# Designing a minibinder against a Parabacteroides DUF1016 protein

A lone tyrosine sits among the leucines and charged side chains of a mostly helical site on the target, a DUF1016 family protein from Parabacteroides. All structures and effects described here are a structural model's predictions, plausible but untested by experiment.

Target sequence: MNMKRREDLLRDILFLIEKSQRKGSRRLNADKNILYWEIGRLIKQDLYSKETTLHRIDTFKYLSRELVERYGKEFEVRHLLQMELFCVYFPELEIVSDLSKKLTWTHFLKLFLIDNKLHRDDYAKACKEEGWSSSVLHGKIMKLII

Starting binder, 82 residues: MDIDDEFDDFDDIFDAKMMRRELKRVKEEVRKERKEADERGESSPSETNKEIRELFREAISFFSDFSPDSDDFISEIERILE

Predicted complex (target, then binder):
Amino acid sequence: MNMKRREDLLRDILFLIEKSQRKGSRRLNADKNILYWEIGRLIKQDLYSKETTLHRIDTFKYLSRELVERYGKEFEVRHLLQMELFCVYFPELEIVSDLSKKLTWTHFLKLFLIDNKLHRDDYAKACKEEGWSSSVLHGKIMKLII
Amino acid sequence: MDIDDEFDDFDDIFDAKMMRRELKRVKEEVRKERKEADERGESSPSETNKEIRELFREAISFFSDFSPDSDDFISEIERILE
């Protein structure tokens, strides 16, 4: 187990969170989405260099324990996995930033249910252009995957 | 509290998706490890299988909160080890 590497990853994530919190109470949905995307990117990059299951499990357990203690349930393992998946499904920050003008985190969580990239991108675009609520998006996605 | 309250199976669908992704990662890792061990001849099949069982047990323990379908995961382990 390389404790120094875990600590470096945690330090970088703490910096992102602290930077985000300095924006104060006027934090926008877009800023929240970007924070989660950046956390997911750091996790994905770290895990890519070490691809063992045990290292992956240790990393998520460690990060969740440290972040939940400081910031609460927002950083439970499930949510960290969602942040990593965010970077897998939407690898370009420019696209995430543009979608975030209208889409909240809950919208993105619904889009993660769509396995097909072309369908996922089409639904994300339509959601932004037509202003669908996350409830409306959910209903459309359930019709797609059922 | 949010729209997920209106559709009770969202968390189950998402959790099953995440479990399938993680199972795929573990299967590829196991395949790679068995191939490399065979090429080196460094471990007996019995010792390699023991390490693989430990790996799957840790993965099941960690991801079980995300999916009720761990039985499929266990069955896949047994098939790989045969």

The binder's first helix lays F10, I13 and F14 around target L113, sets K17 against that tyrosine, Y89, and rests M18 on target L81. Its second helix adds F62 and F66 around target V77. Substitutions always refer to the binder, and each trial starts from, and is compared with, the best design so far.

## Trial 1

I13M+M18L has essentially no predicted effect on binding. Binder M13 keeps target M142 but lets go of L113, while leucine at 18 covers target L81 as methionine does. These swaps seem to preserve a similar hydrophobic surface, and the starting design stays.

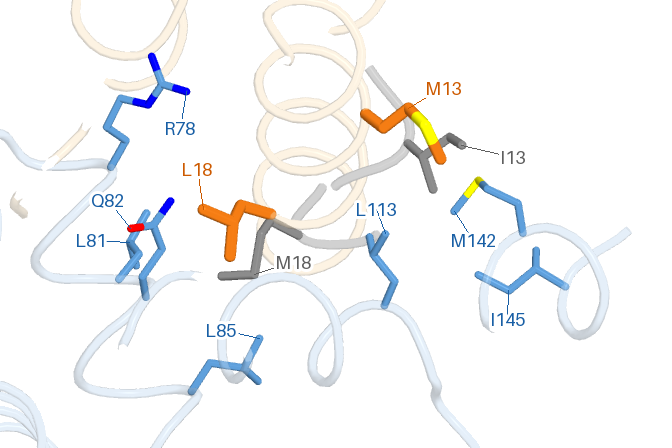
M18L and I13M near target L81, L113 and M142, with old side chains gray, new ones orange and target residues blue. The close-ups each come from a single predicted structure, whose polar contacts are dashed; the text follows the consensus of the predictions, so the two can differ.

## Trial 2

Bottom line on K17I+E58Y: far poorer predicted binding, with no reliable placement of the binder. The original lysine hydrogen-bonds to target Y89 and forms a salt bridge with target D115. Isoleucine's side chain can do neither, a plausible cause, though the new tyrosine also replaces a contact with target L54.

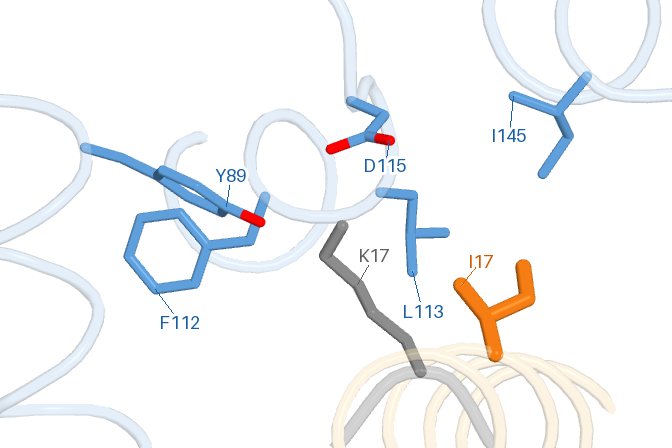
K17I beside target Y89, F112 and D115.

## Trial 3

Here's the takeaway for I13V+F14Y+D15E+R21W: predicted binding deteriorates sharply. No convincing complex forms. Binder F14 normally lies among target Q82, L85, F112 and L113, where an added hydroxyl may be costly to bury, but any of the four changes could contribute.

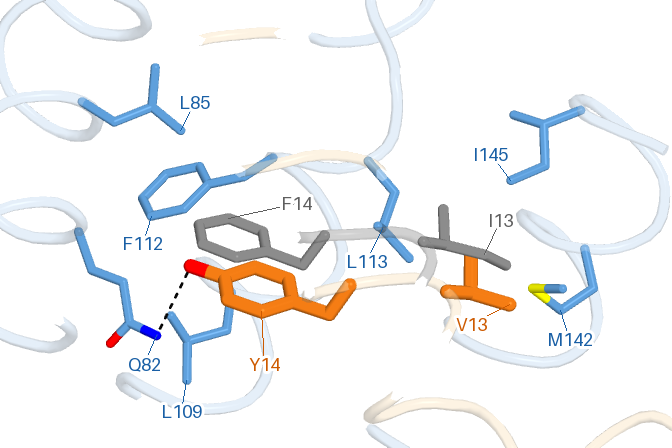
F14Y and I13V among target L85, F112 and L113.

## Trial 4

K32R+L55I is predicted to be favorable. Binder I55 keeps target T53 and gives up L54, while position 32 has no stable partner before or after. The contacts do not explain the gain. Both substitutions carry forward.

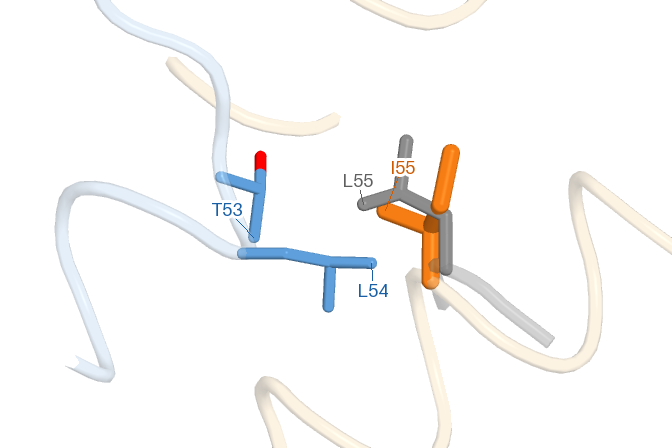
L55I beside target T53 and L54.

## Trial 5

Bottom line on E22D+F66V: poorer modelled binding. The shorter aspartate retains the salt bridge to target R56. Valine still meets target L81, adds V77, and trades packing against target R78 for a backbone hydrogen bond. Reduced reach or bulk may matter, but the contacts offer no clear cause.

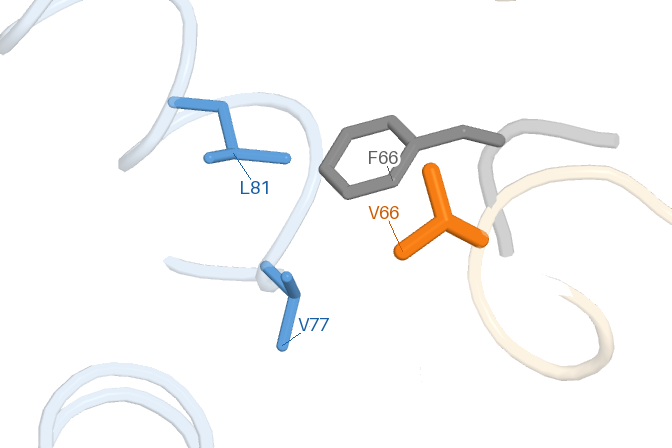
F66V near target V77 and L81, with the old binder laid onto the new pose.

## Trial 6

Here's the takeaway for F7S+I13Y+F14L+R25V: predicted binding holds steady. Binder positions 7 and 25 release target H138 and R56, and leucine at 14 reaches only target L109 and L113. Binder Y13 adds target I145, and binder D5 and F10 take up H138, perhaps compensating. The set is not kept.

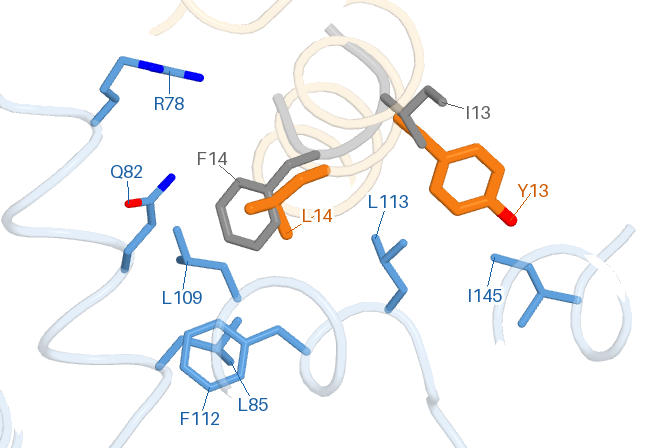
F14L and I13Y near target L109, L113 and I145.

## Trial 7

K17E+M18Q is computed to be strongly unfavorable, leaving the binder without a dependable position. Glutamate would put negative charge near target D115, and glutamine a polar amide against target L81. Either mismatch could account for the loss.

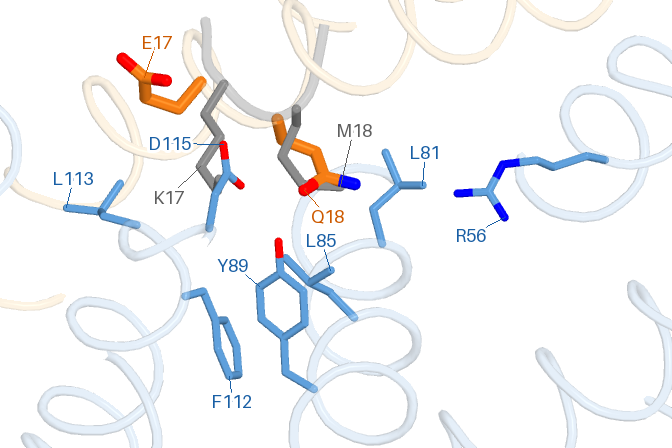
K17E and M18Q near target L81, Y89 and D115.

## Trial 8

Bottom line on D11Q+E29N+A59Q: poorer predicted binding. Binder position 11 loses its salt bridge to target R78, and position 29 its hydrogen bonds to target T53. Binder Q59 presses against target I57, which alanine only grazes, and the binder shifts. The extra bulk may be displacing it.

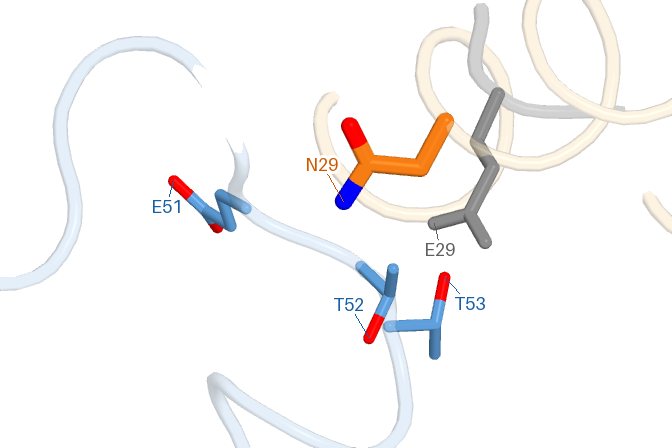
E29N beside target E51, T52 and T53.

## Trial 9

Here's the takeaway for F10Y+D11E+F62I+F63V: modelled binding holds steady. Binder Y10 adds hydrogen bonds to target Q82 and the L109 backbone. These may offset losses elsewhere: binder E11 lacks the salt bridge to target R78, I62 drops target K61, and V63 only skims target L81. Nothing carries forward.

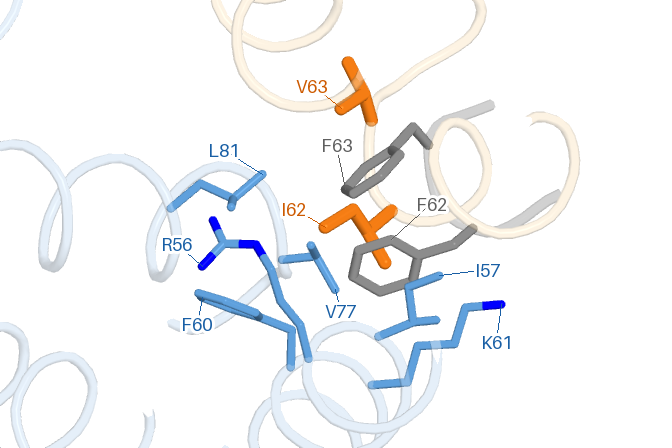
F62I and F63V near target I57, F60, V77 and L81.

## Trial 10

M18Y+F63A is predicted to be very unfavorable, and no trustworthy arrangement emerges. Both original side chains lie against target L81. A rigid ring at 18 may crowd that leucine, while alanine at 63 probably leaves a gap.

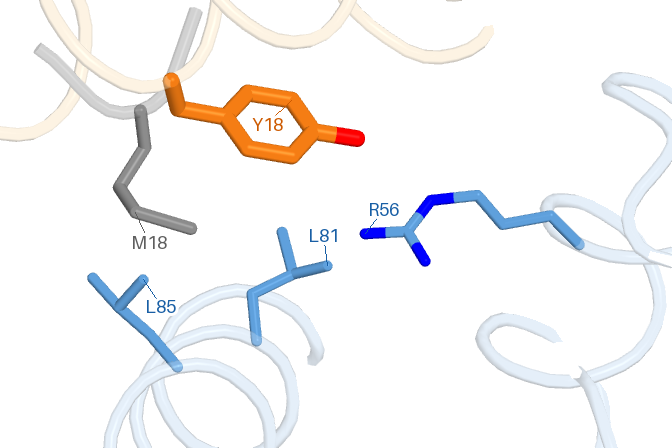
M18Y near target R56, L81 and L85.

## Trial 11

Bottom line on D15A+A59S+D72E: predicted binding is essentially unaffected, so the set is dropped. Alanine removes a salt bridge to target R78, while binder E6 gains one to target K110, possibly an even trade. Binder S59 stays at the fringe of the interface, and position 72 has no lasting contact either way.

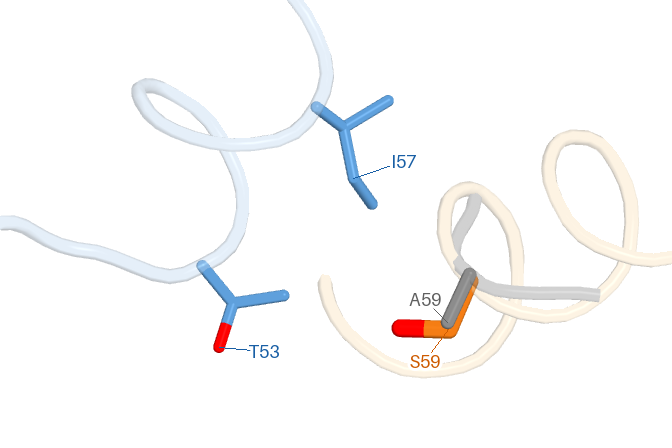
A59S beside target T53 and I57.

## Trial 12

Here's the takeaway for E22Y+E29P: expected binding deteriorates greatly, with no credible docking. The substitutions remove the glutamates that pair with target R56 and hydrogen-bond to target T53. Proline, lacking a backbone amide hydrogen, may also disrupt the binder's first helix.

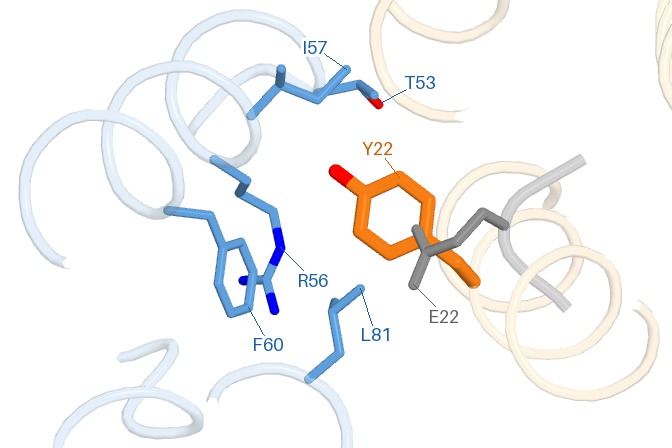
E22Y near target R56, I57 and F60.

## Trial 13

F14Y+E58W+F62Q is computed to be highly unfavorable, and the binder's position becomes uncertain. Tyrosine at 14 is again a suspect, though not an isolated one. Glutamine replaces a ring covering target I57, F60, K61 and V77, and tryptophan adds bulk where glutamate meets target L54.

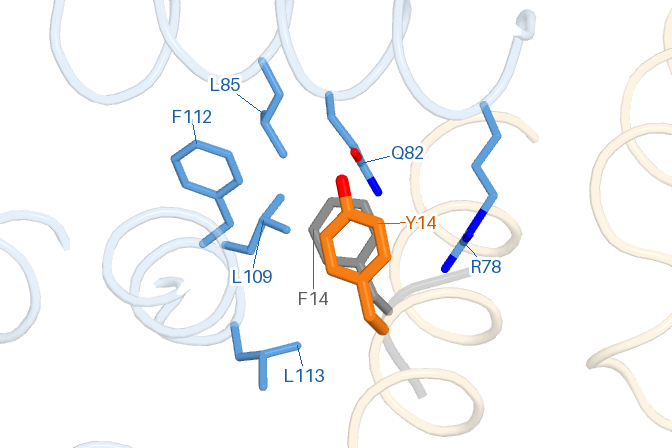
F14Y among target Q82, L85, F112 and L113.

## Trial 14

Bottom line on M18R+A59G: much poorer predicted binding, without a well-defined complex. Arginine would bring charge to hydrophobic target L81, and flexible glycine may loosen the binder's second helix.

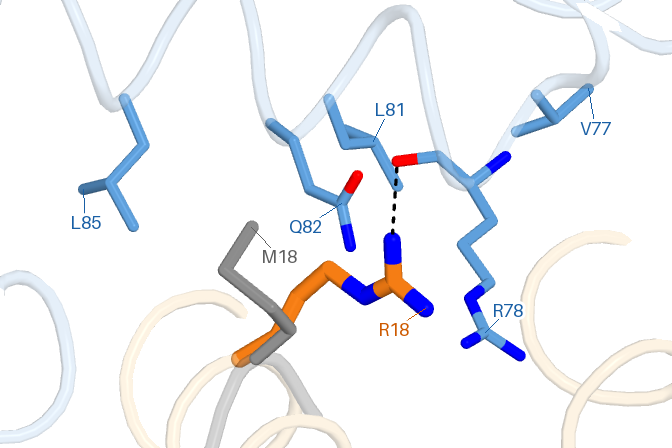
M18R near target R78, L81 and L85.

## Trial 15

Here's the takeaway for E29N+E54R+F66I: predicted binding improves. Binder N29 keeps the hydrogen bonds to the side chain and backbone of target T53, unlike in trial 8, suggesting that its fit depends on the accompanying changes. Binder R54 newly reaches target L54, and binder I66 retains target L81. All three carry forward.

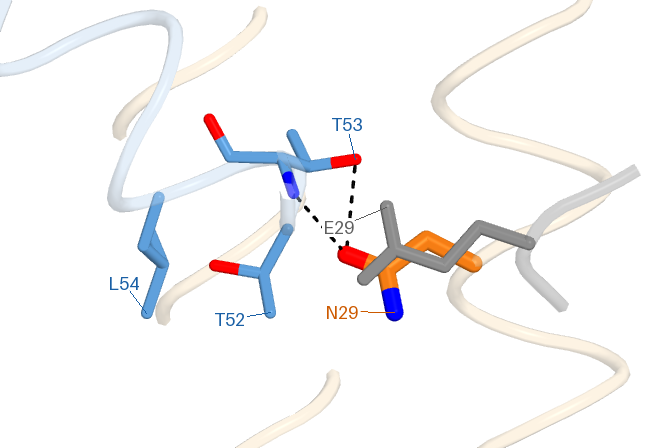
E29N beside target T52, T53 and L54.

## Trial 16

M18L+E58A is modelled as favorable, and both are kept. Binder L18 touches target R78 as well as L81, and position 58 moves from target L54 to I57. Binder K17 gains a hydrogen bond to the target F112 backbone. Since M18L is part of a neutral pair in trial 1, it cannot take sole credit.

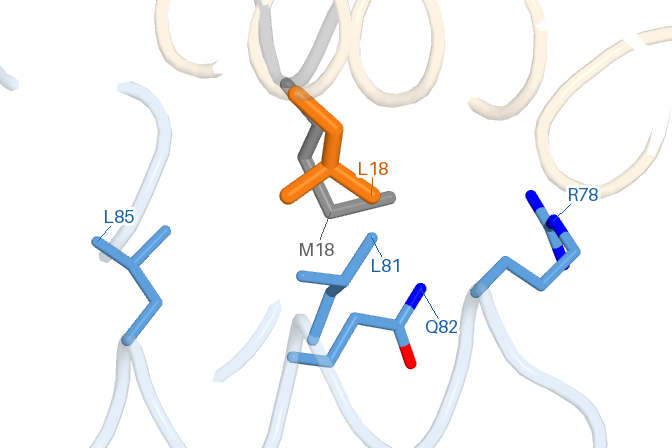
M18L near target R78, L81, Q82 and L85.

## Trial 17

Bottom line on L18H+R25I: far poorer computed binding. Histidine keeps target L81 but loses R78, while isoleucine still meets target R56. The binder shifts, breaking the hydrogen bond from its K17 to target Y89 and pulling its F10 and I13 off target L109 and L113. A polar ring at 18 may unsettle the helix's seating.

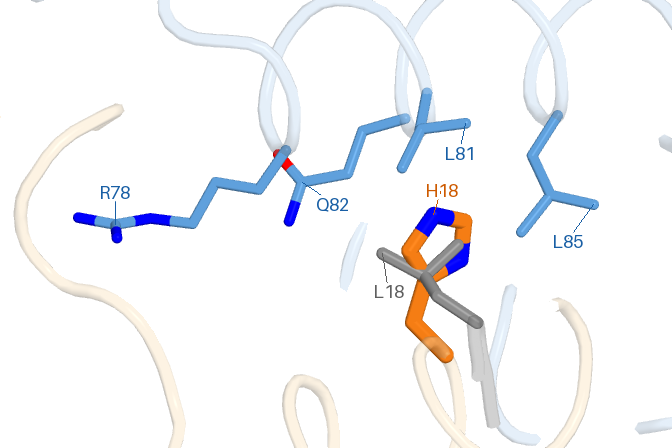
L18H near target R78 and L81.

## Trial 18

Here's the takeaway for I13M+F14L+R25F+E33L: predicted binding improves. Binder F25 lies against target R56 without arginine's like charge, and its backbone hydrogen-bonds to target T53. Binder R21 gains a salt bridge to target E84, though it also nears R56. Binder M13 and L14 preserve most of the old contacts, and position 33 has no stable partner. Better charge matching may contribute, and all four carry forward.

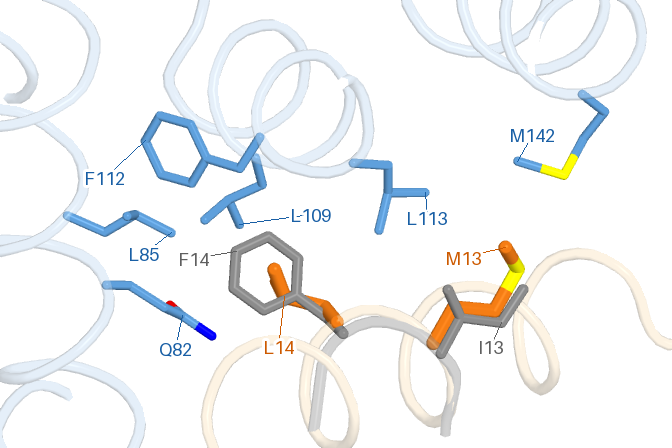
F14L and I13M among target L109, F112, L113 and M142.

## Trial 19

K17D+R21N+A59K is predicted to be strongly unfavorable. Aspartate only brushes target Y89 and F112, losing lysine's hydrogen bonds and its salt bridge to target D115. Binder N21 forfeits the pairing with target E84, and binder K59 puts positive charge near target R56. Each change plausibly hurts.

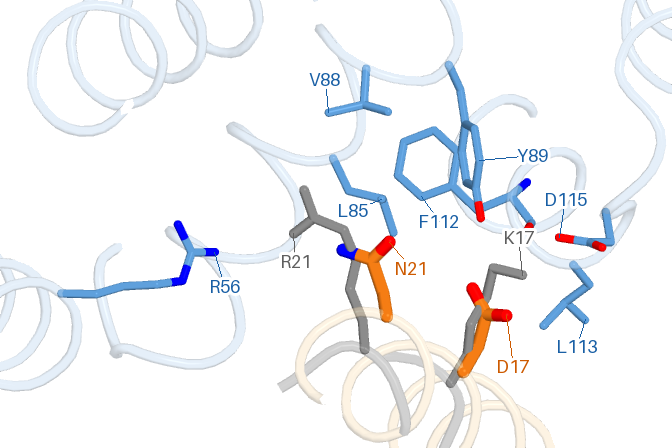
K17D and R21N near target L85, Y89, F112 and D115.

## The resulting design

The best design overall comes from trial 18 and is predicted to bind far better than the start, with a confidently modelled interface. It carries I13M+F14L+M18L+R25F+E29N+K32R+E33L+E54R+L55I+E58A+F66I.

Final sequence: MDIDDEFDDFDDMLDAKLMRRELKFVKENVRRLRKEADERGESSPSETNKEIRRIFRAAISFFSDISPDSDDFISEIERILE

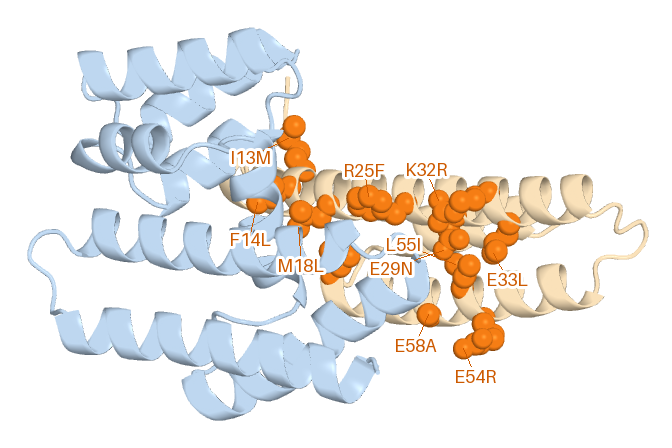
The final complex, with the target pale blue, the binder pale orange and side chains that differ from the start as orange spheres.

## What this target wants

Because every trial combines substitutions, preferences at single positions are inferences. The predictions favor a hydrophobic stripe on the binder's first helix: an aromatic at 10, methionine or isoleucine at 13, and leucine or phenylalanine at 14 around target L113, then leucine or methionine at 18 on target L81. On the second helix, they favor nonpolar residues at 55, 58, 62 and 66, facing target L54, I57, V77 and L81, and alanine or serine at 59.

Among polar contacts, they favor lysine at binder 17 for target Y89 and D115, arginine at 21 for target E84, glutamate at 22 for target R56, and a hydrogen-bonding side chain at 29 for target T53. They disfavor designs that replace binder K17, put tyrosine at 14, place polar or charged groups at 18, enlarge 59 to glutamine or lysine, or introduce proline or glycine into the contacting helices.